Student: How does a binder grip a site that mixes greasy helices with an exposed strand edge and charged side chains? The target is a bacterial DUF721 domain-containing protein, and the binder is a nanobody, each numbered sequentially along its chain.

Target: MRSLRELLERAAPPGVLEAARVLQAWEKVAGEDGLRADAEYRSGRLVLSASTSADAQELALRSESLRRRVNQHLGAEVVRELRVRSGTAR

Starting nanobody: QVQLVESGGGSVQAGGSLRLSCAASGVTSSIFNMGWFRQAPGKQREFVAAILWSDGSPYYADSVKGRFTITRDNAKNTMYLQMDSLKPEDTAVYYCNALILDRGGSLFQYWGQGTQVTVSS

Predicted structure:
């Protein structure tokens, strides 16, 4: 049986590997804090989507800490910006 | 917009079986993978299983290997988790997760609302 990390490393197309690694690192950080948010990543920018304004404010207050912890799991400064929004804007 | 809807949760005695489903709707891009995570009270959320959408390759956490089977129906954008030989330790809320790649090069992660699985001894 294969781990989730092995899935991402083996199966991701070249153009999506960084994004997949970022989202997996986010999942580890989120799991440590008991957080759940939909997420989007592209080119250094991680966007978290919270279901309520209160949840969005809580995440925004933590945003720099969350960004640093995500990068710590990645071993490099990959996420340069972490944004939080509320609602389902897409 | 993408929505993930879990079903199939419930209560069962140890040694029993349950089958979870997660249907993805509103998908206009490519599903990269789908998977299951679970969270028991007082514990961190943990990975359970994932399936690569392109070829159906499964991936499992060590704690469920040999007891759980993940599959997918590509035509219905639905994945399934067959859970056999259930143990009280499997009691948790199970969450559907999807990674979806859009044509603009963004990778999106979505979560379902969760379905409760309770295994009593």
């Amino acid at each position: 049986m294969r781990s989730l990390r092995e899935l991402l490393e083996r199966a991701a197309p070249p153009g999506v590997l960084e994004a997949a690694r970022v989202l997996q690192a986010w999942e580890k950080v989120a799991g440590e804090d008991g957080l759940r948010a939909d997420a989007e990543y592209r080119s250094g920018r991680l966007v978290l989507s919270a279901s309520t304004s209160a949840d969005a404010q809580e995440l925004a207050l933590r945003s720099e800490s969350l960004r640093r912890r995500v990068n710590q799991h990645l071993g490099a400064e990959v996420v340069r910006e972490l944004r939080v929004r509320s609602g389902t804007a897409r | 917009q993408v929505q993930l809807v879990e079903s199939g949760g419930g209560s069962v005695q140890a040694g029993g079986s349950l089958r979870l489903s997660c249907a993805a709707s509103g998908v206009t891009s490519s599903i990269f993978n789908m998977g299951w995570f679970r969270q028991a009270p007082g514990k961190q959320r943990e990975f359970v299983a994932a399936i690569l959408w392109s070829d159906g390759s499964p991936y499992y956490a060590d704690s469920v290997k040999g007891r759980f089977t993940i599959t997918r129906d590509n035509a219905k954008n639905t994945m399934y988790l067959q859970m056999d030989s259930l143990k009280p330790e499997d009691t948790a809320v199970y969450y559907c997760n999807a990674l979806i790649l859009d044509r603009g090069g963004s990778l999106f992660q979505y979560w379902g609302q969760g379905t409760q699985v309770t295994v009593s001894s």

Tutor: It has to bury nonpolar surface while giving polar groups partners in place of water. All the structures and binding effects here are computed estimates that only experiments could confirm.

Student: Take glycine in place of the binder's Tyr59, in CDR2. Is the prediction stronger binding, weaker binding or no change?

Tutor: Stronger, so this design becomes the incumbent, our best so far. Tyrosine hydrogen-bonds to target Arg2 and rests against Ser3 and Leu7; glycine only grazes Arg2 and Leu7. The contacts don't explain the gain.

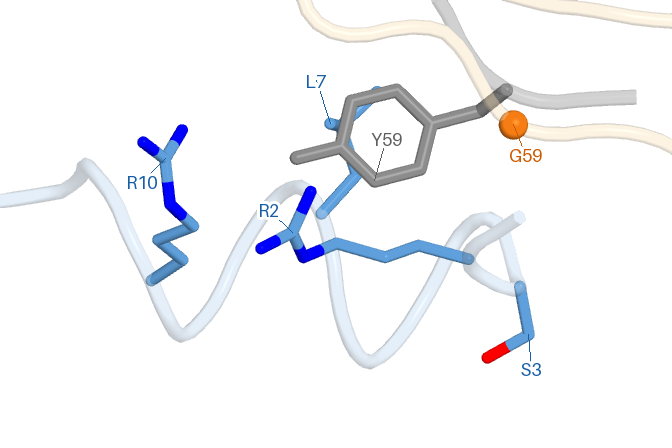
Glycine (orange) replaces Tyr59 (gray) near target Arg2, Ser3, Leu7 and Arg10 (blue). The close-ups each come from a single predicted structure, whose polar contacts are dashed; the text counts only contacts that most of the models share.

Student: With valine in place of Leu99, in CDR3, predicted binding stays about equal. True or false?

Tutor: False; it is worse. Leucine presses against target Leu23, which the shorter valine hardly reaches, probably leaving a gap. Binder Ser106 also loses its hydrogen bond to target Glu40, though others form elsewhere.

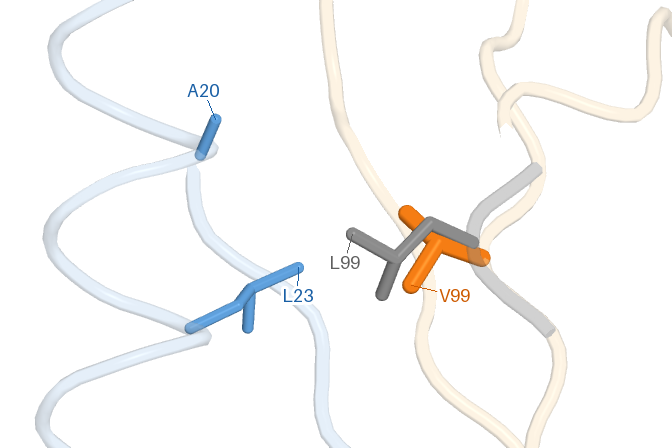
Valine replaces Leu99 near target Ala20 and Leu23.

Student: Would serine in place of Leu52, in CDR2, be expected to outcompete the incumbent?

Tutor: No, it would plausibly lose. Leucine covers target Leu7 and Ala11, while serine keeps only Leu7. A small polar group seems a poor cover for this nonpolar patch.

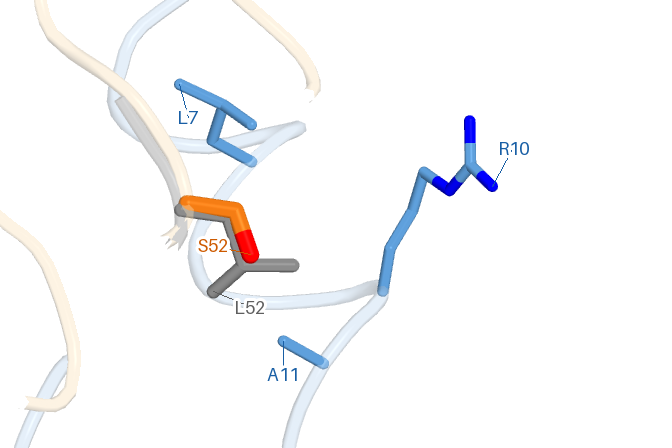
Serine replaces Leu52 near target Leu7, Arg10 and Ala11.

Student: True or false: aspartate in place of Pro58 is predicted to outperform the incumbent.

Tutor: False, they tie, and proline stays. Either residue merely brushes target Arg2 and Leu7, so the position probably contributes little.

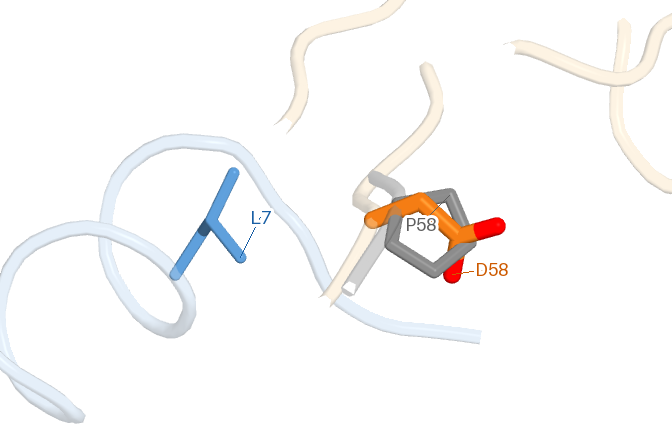
Aspartate replaces Pro58 near target Leu7.

Student: Is leucine in place of Gln109, in CDR3, predicted to be better, worse or the same?

Tutor: Better, and it is carried forward. Both residues form a backbone hydrogen bond with target Ala39 and lean on Leu23, but leucine's hydrocarbon likely suits that neighbor better than a polar amide. Binder Arg45 also gains a hydrogen bond to target Glu27's backbone.

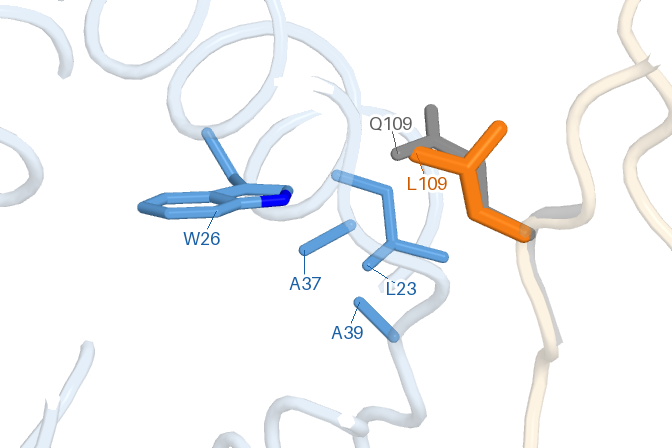
Leucine replaces Gln109 near target Leu23, Trp26, Ala37 and Ala39.

Student: How would you sort isoleucine in place of Leu109: stronger, weaker or unchanged?

Tutor: Much weaker, by prediction, with no reliable bound arrangement. Isoleucine branches right beside the backbone, which may spoil the fit against target Leu23 and Ala39 that leucine and glutamine both manage.

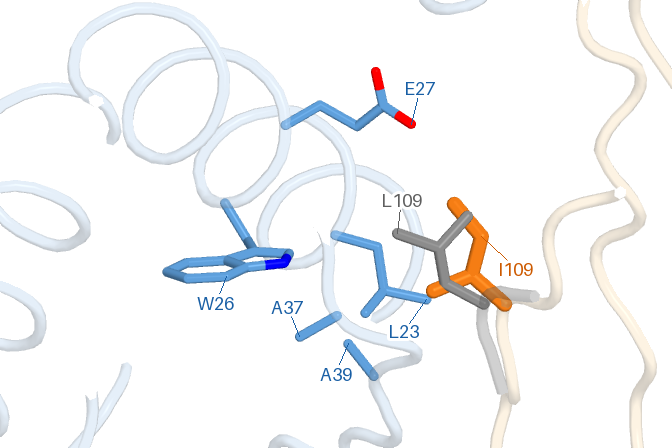
Isoleucine replaces Leu109 near target Leu23, Trp26, Ala37 and Ala39.

Student: Suppose I claim that isoleucine in place of Leu52 leaves modelled binding about equal.

Tutor: That is false; it binds better in the model and becomes the incumbent. It retains target Leu7 and Ala11, while binder Phe32 gains Ala11 but loses Val16, and binder Asn33 gains Leu8. Its shape may help these neighbors settle against the helix.

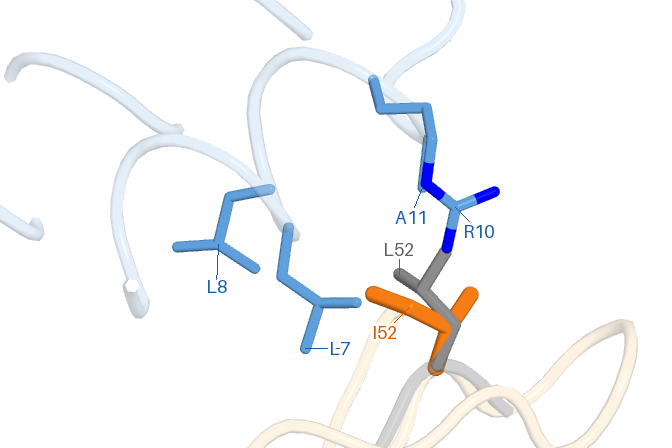
Isoleucine replaces Leu52 near target Leu7, Leu8 and Ala11.

Student: Would tyrosine in place of Phe32, in CDR1, beat the incumbent?

Tutor: No, it is predicted to lose. It keeps phenylalanine's contacts with target Leu8, Ala11 and Ala12, adds Pro13, and hydrogen-bonds to the backbone of Leu8 and Ala12. Those bonds may not repay the cost of taking its hydroxyl out of water.

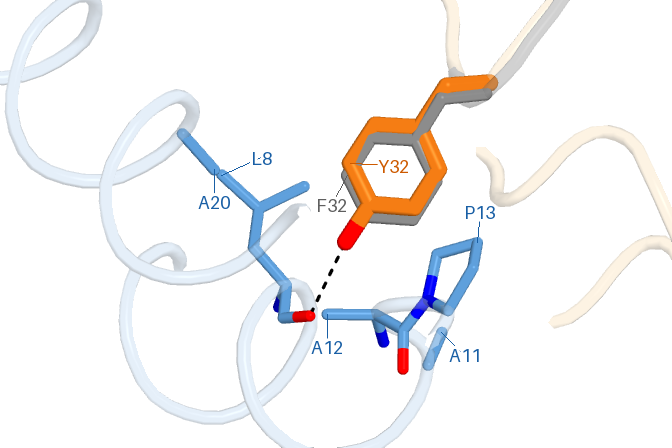
Tyrosine replaces Phe32 near target Leu8, Ala11, Ala12 and Pro13.

Student: True or false: glutamate in place of Leu101, in CDR3, should outperform the incumbent.

Tutor: False, it is expected to underperform badly. Leucine lies against target Val16, whereas glutamate yields no trustworthy complex. Valine presumably offers its charge no compensation.

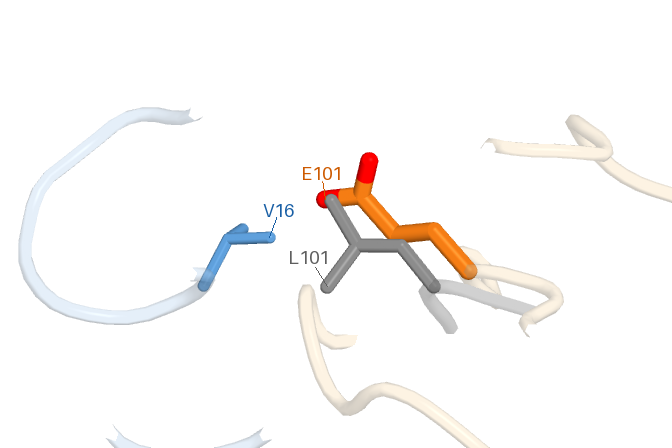
Glutamate replaces Leu101 near target Val16.

Student: Is tyrosine in place of Gly104, in the same loop, better, worse or the same?

Tutor: About the same in the predictions, so glycine stays. Both hydrogen-bond to target Arg42 through their backbone, which needs no particular side chain.

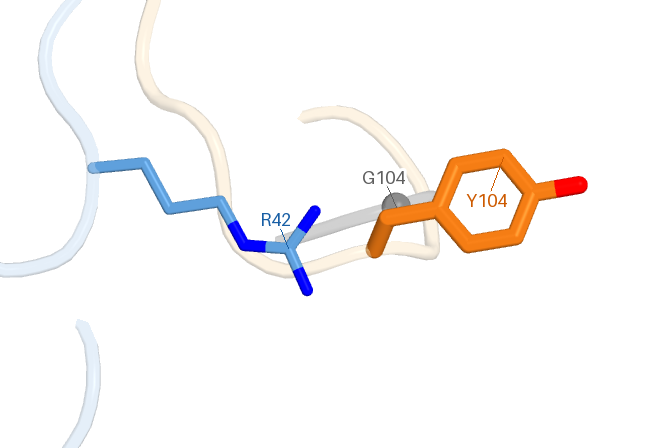
Tyrosine replaces Gly104 near target Arg42.

Student: Where does glutamate in place of Phe32 fall: stronger, weaker or unchanged?

Tutor: Far weaker, as computed, with no dependable placement on the target. Phenylalanine sits among target Leu8, Ala11 and Ala12, where a charge would probably be even harder to bury than tyrosine's hydroxyl.

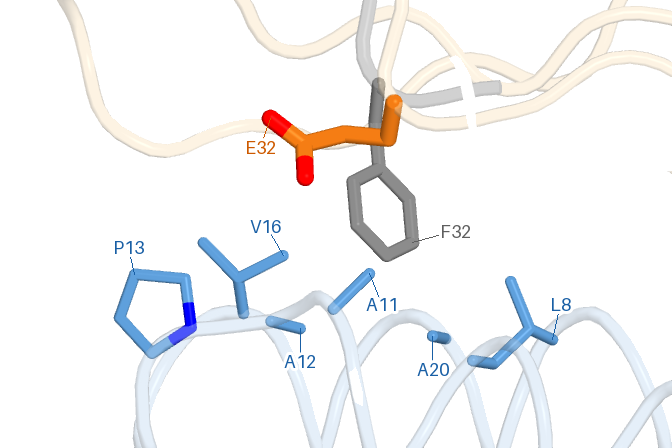
Glutamate replaces Phe32 near target Leu8, Ala11 and Ala12.

Student: Valine in place of Gly105 is predicted to bind about as well as the incumbent. True or false?

Tutor: True, and glycine is retained. Both only skim target Tyr41 and Arg42, so the added hydrocarbon apparently finds little to cover.

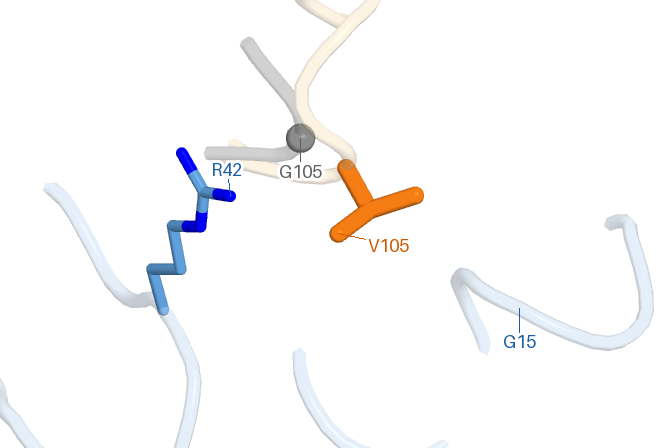
Valine replaces Gly105 near target Gly15 and Arg42.

Student: Would histidine in place of Phe108, in CDR3, outcompete the incumbent?

Tutor: Plausibly not; they look evenly matched in the model, and phenylalanine stays. Either ring lies against target Glu40, suggesting that a flat side chain serves here even when polar.

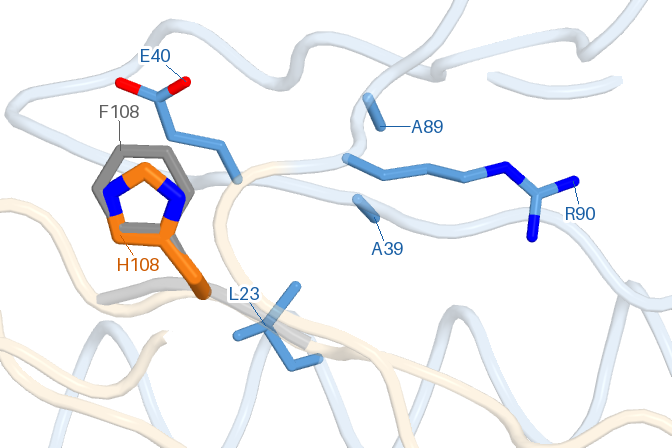
Histidine replaces Phe108 near target Ala39, Glu40 and Arg90.

Student: True or false: glutamine in place of Gly104 should beat the incumbent.

Tutor: False, a tie is predicted, and the incumbent stands. As with tyrosine, the backbone bond to target Arg42 persists and the side chain adds no contact.

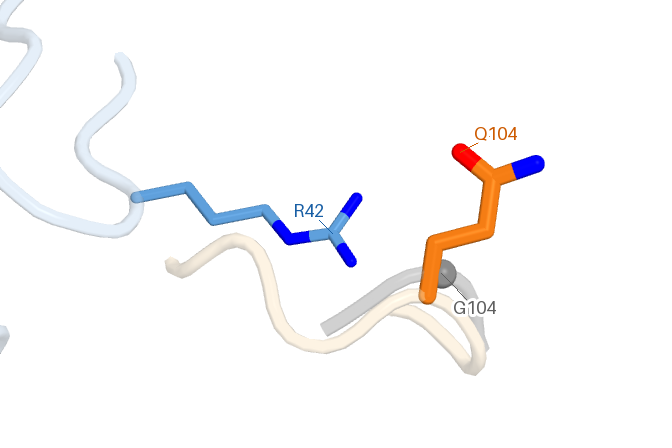
Glutamine replaces Gly104 near target Arg42.

Student: Does phenylalanine in place of Ile52 come out better, worse or the same?

Tutor: Much worse, by prediction. It still meets target Leu7 and Ala11, and binder Asp55 gains a salt bridge to target Arg10. However, binder Phe32 loses Ala11 and binder Leu107 loses Val16, so the bulky ring may disturb the surrounding fit.

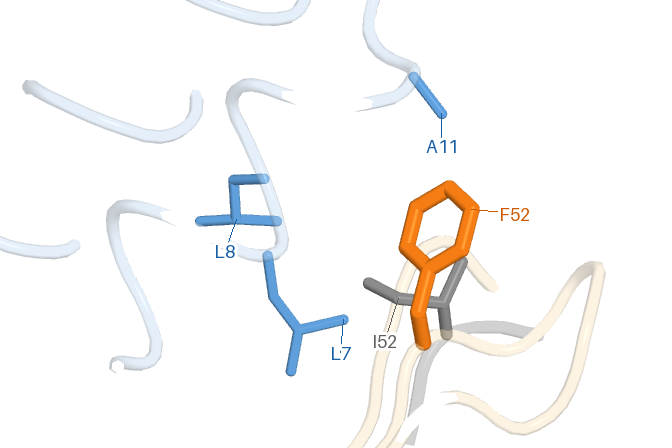
Phenylalanine replaces Ile52 near target Leu7, Leu8 and Ala11.

Student: Is proline in place of Phe108 a stronger binder, a weaker one or no different?

Tutor: Far weaker in the model, with no credible bound structure. Phenylalanine rests on target Glu40, between binder residues whose backbones pair with target Tyr41 and Ala39. Proline lacks an amide hydrogen and constrains the chain, probably disrupting that pairing.

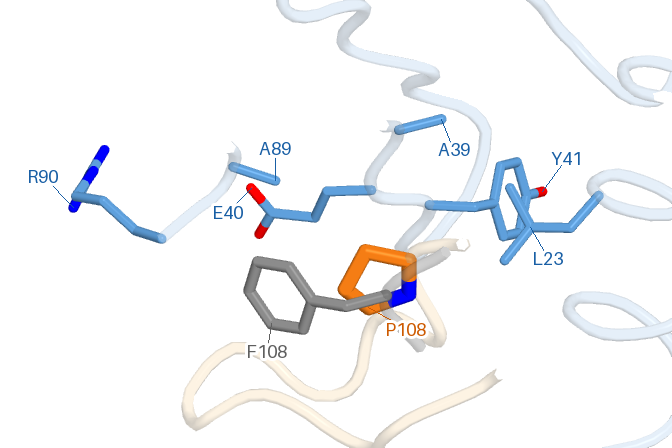
Proline replaces Phe108, laid onto the earlier design's pose, near target Ala39, Glu40 and Tyr41.

Student: Lysine in place of Phe108 matches the incumbent's predicted binding. True or false?

Tutor: False; it is worse. Lysine touches target Glu40 as the ring does, but forms no salt bridge, and binder Tyr110 loses target Asp38. A flexible chain may support this stretch less well than a ring.

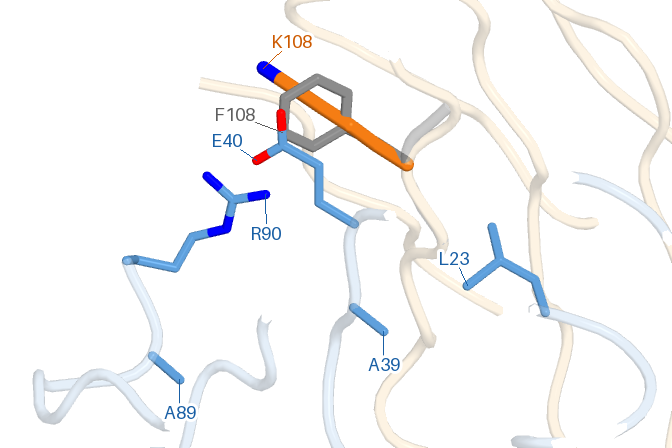
Lysine replaces Phe108 near target Ala39, Glu40 and Arg90.

Student: Would arginine in place of Gly105 be expected to win against the incumbent?

Tutor: Probably not; they look level, so glycine remains. Like glycine and valine, arginine scarcely meets target Tyr41 and Arg42, and likely stays mostly in water.

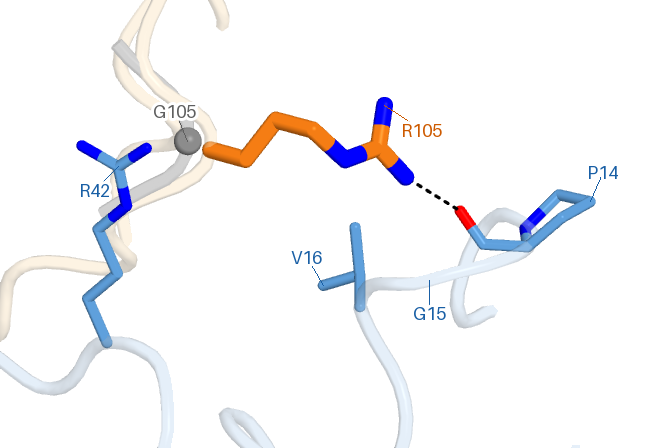
Arginine replaces Gly105 near target Pro14, Gly15, Val16 and Arg42.

Student: True or false: alanine in place of Leu101 would outperform the incumbent.

Tutor: False, it is predicted to fall far behind. Leucine's contact with target Val16 gives way to no steady contact at all, and binder Tyr95 loses its hydrogen bond to target Arg36. Alongside glutamate, this suggests a need for both reach and nonpolar character.

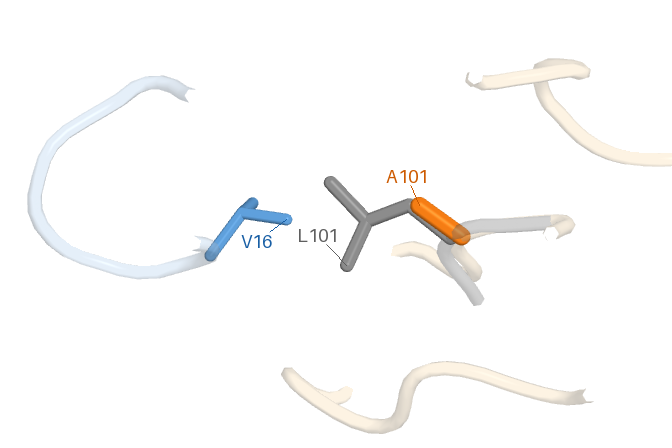
Alanine replaces Leu101 near target Val16.

Student: Which design is best overall?

Tutor: The one carrying Gly59, Leu109 and Ile52. It is predicted to bind far better than the start, with a confidently modelled interface.

Final nanobody: QVQLVESGGGSVQAGGSLRLSCAASGVTSSIFNMGWFRQAPGKQREFVAAIIWSDGSPGYADSVKGRFTITRDNAKNTMYLQMDSLKPEDTAVYYCNALILDRGGSLFLYWGQGTQVTVSS

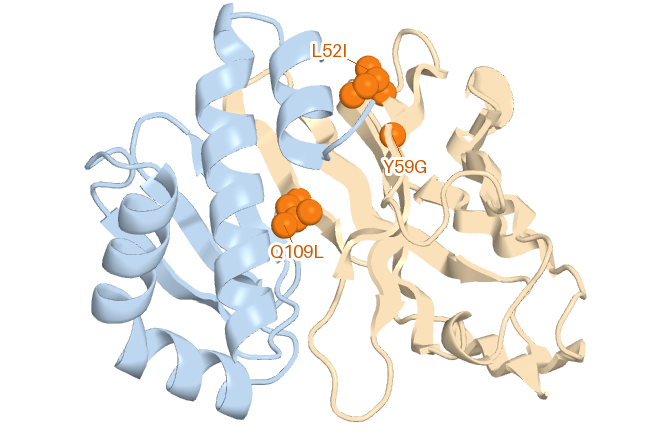
The final complex, with the target pale blue, the binder pale orange and the side chains that differ from the start as orange spheres.

Student: So what does this target want from a binder?

Tutor: The predictions favor closely fitted nonpolar side chains against its helices: binder Phe32 on target Leu8, Ala11 and Ala12, Ile52 on Leu7 and Ala11, Leu101 on Val16, and Leu99 and Leu109 on Leu23. Along the strand, they favor backbone pairing of binder Leu107 and Leu109 with target Tyr41 and Ala39, with a ring at 108 over Glu40. Binder Arg45 keeps a salt bridge to target Glu27, though no change tests it.

Glycine is preferred to tyrosine at binder position 59, while 58, 104 and 105 tolerate the changes tried. The predictions argue against polar groups at 32, serine or a bulky ring at 52, shortening 99 or 101, glutamate at 101, isoleucine at 109, and proline or lysine at 108.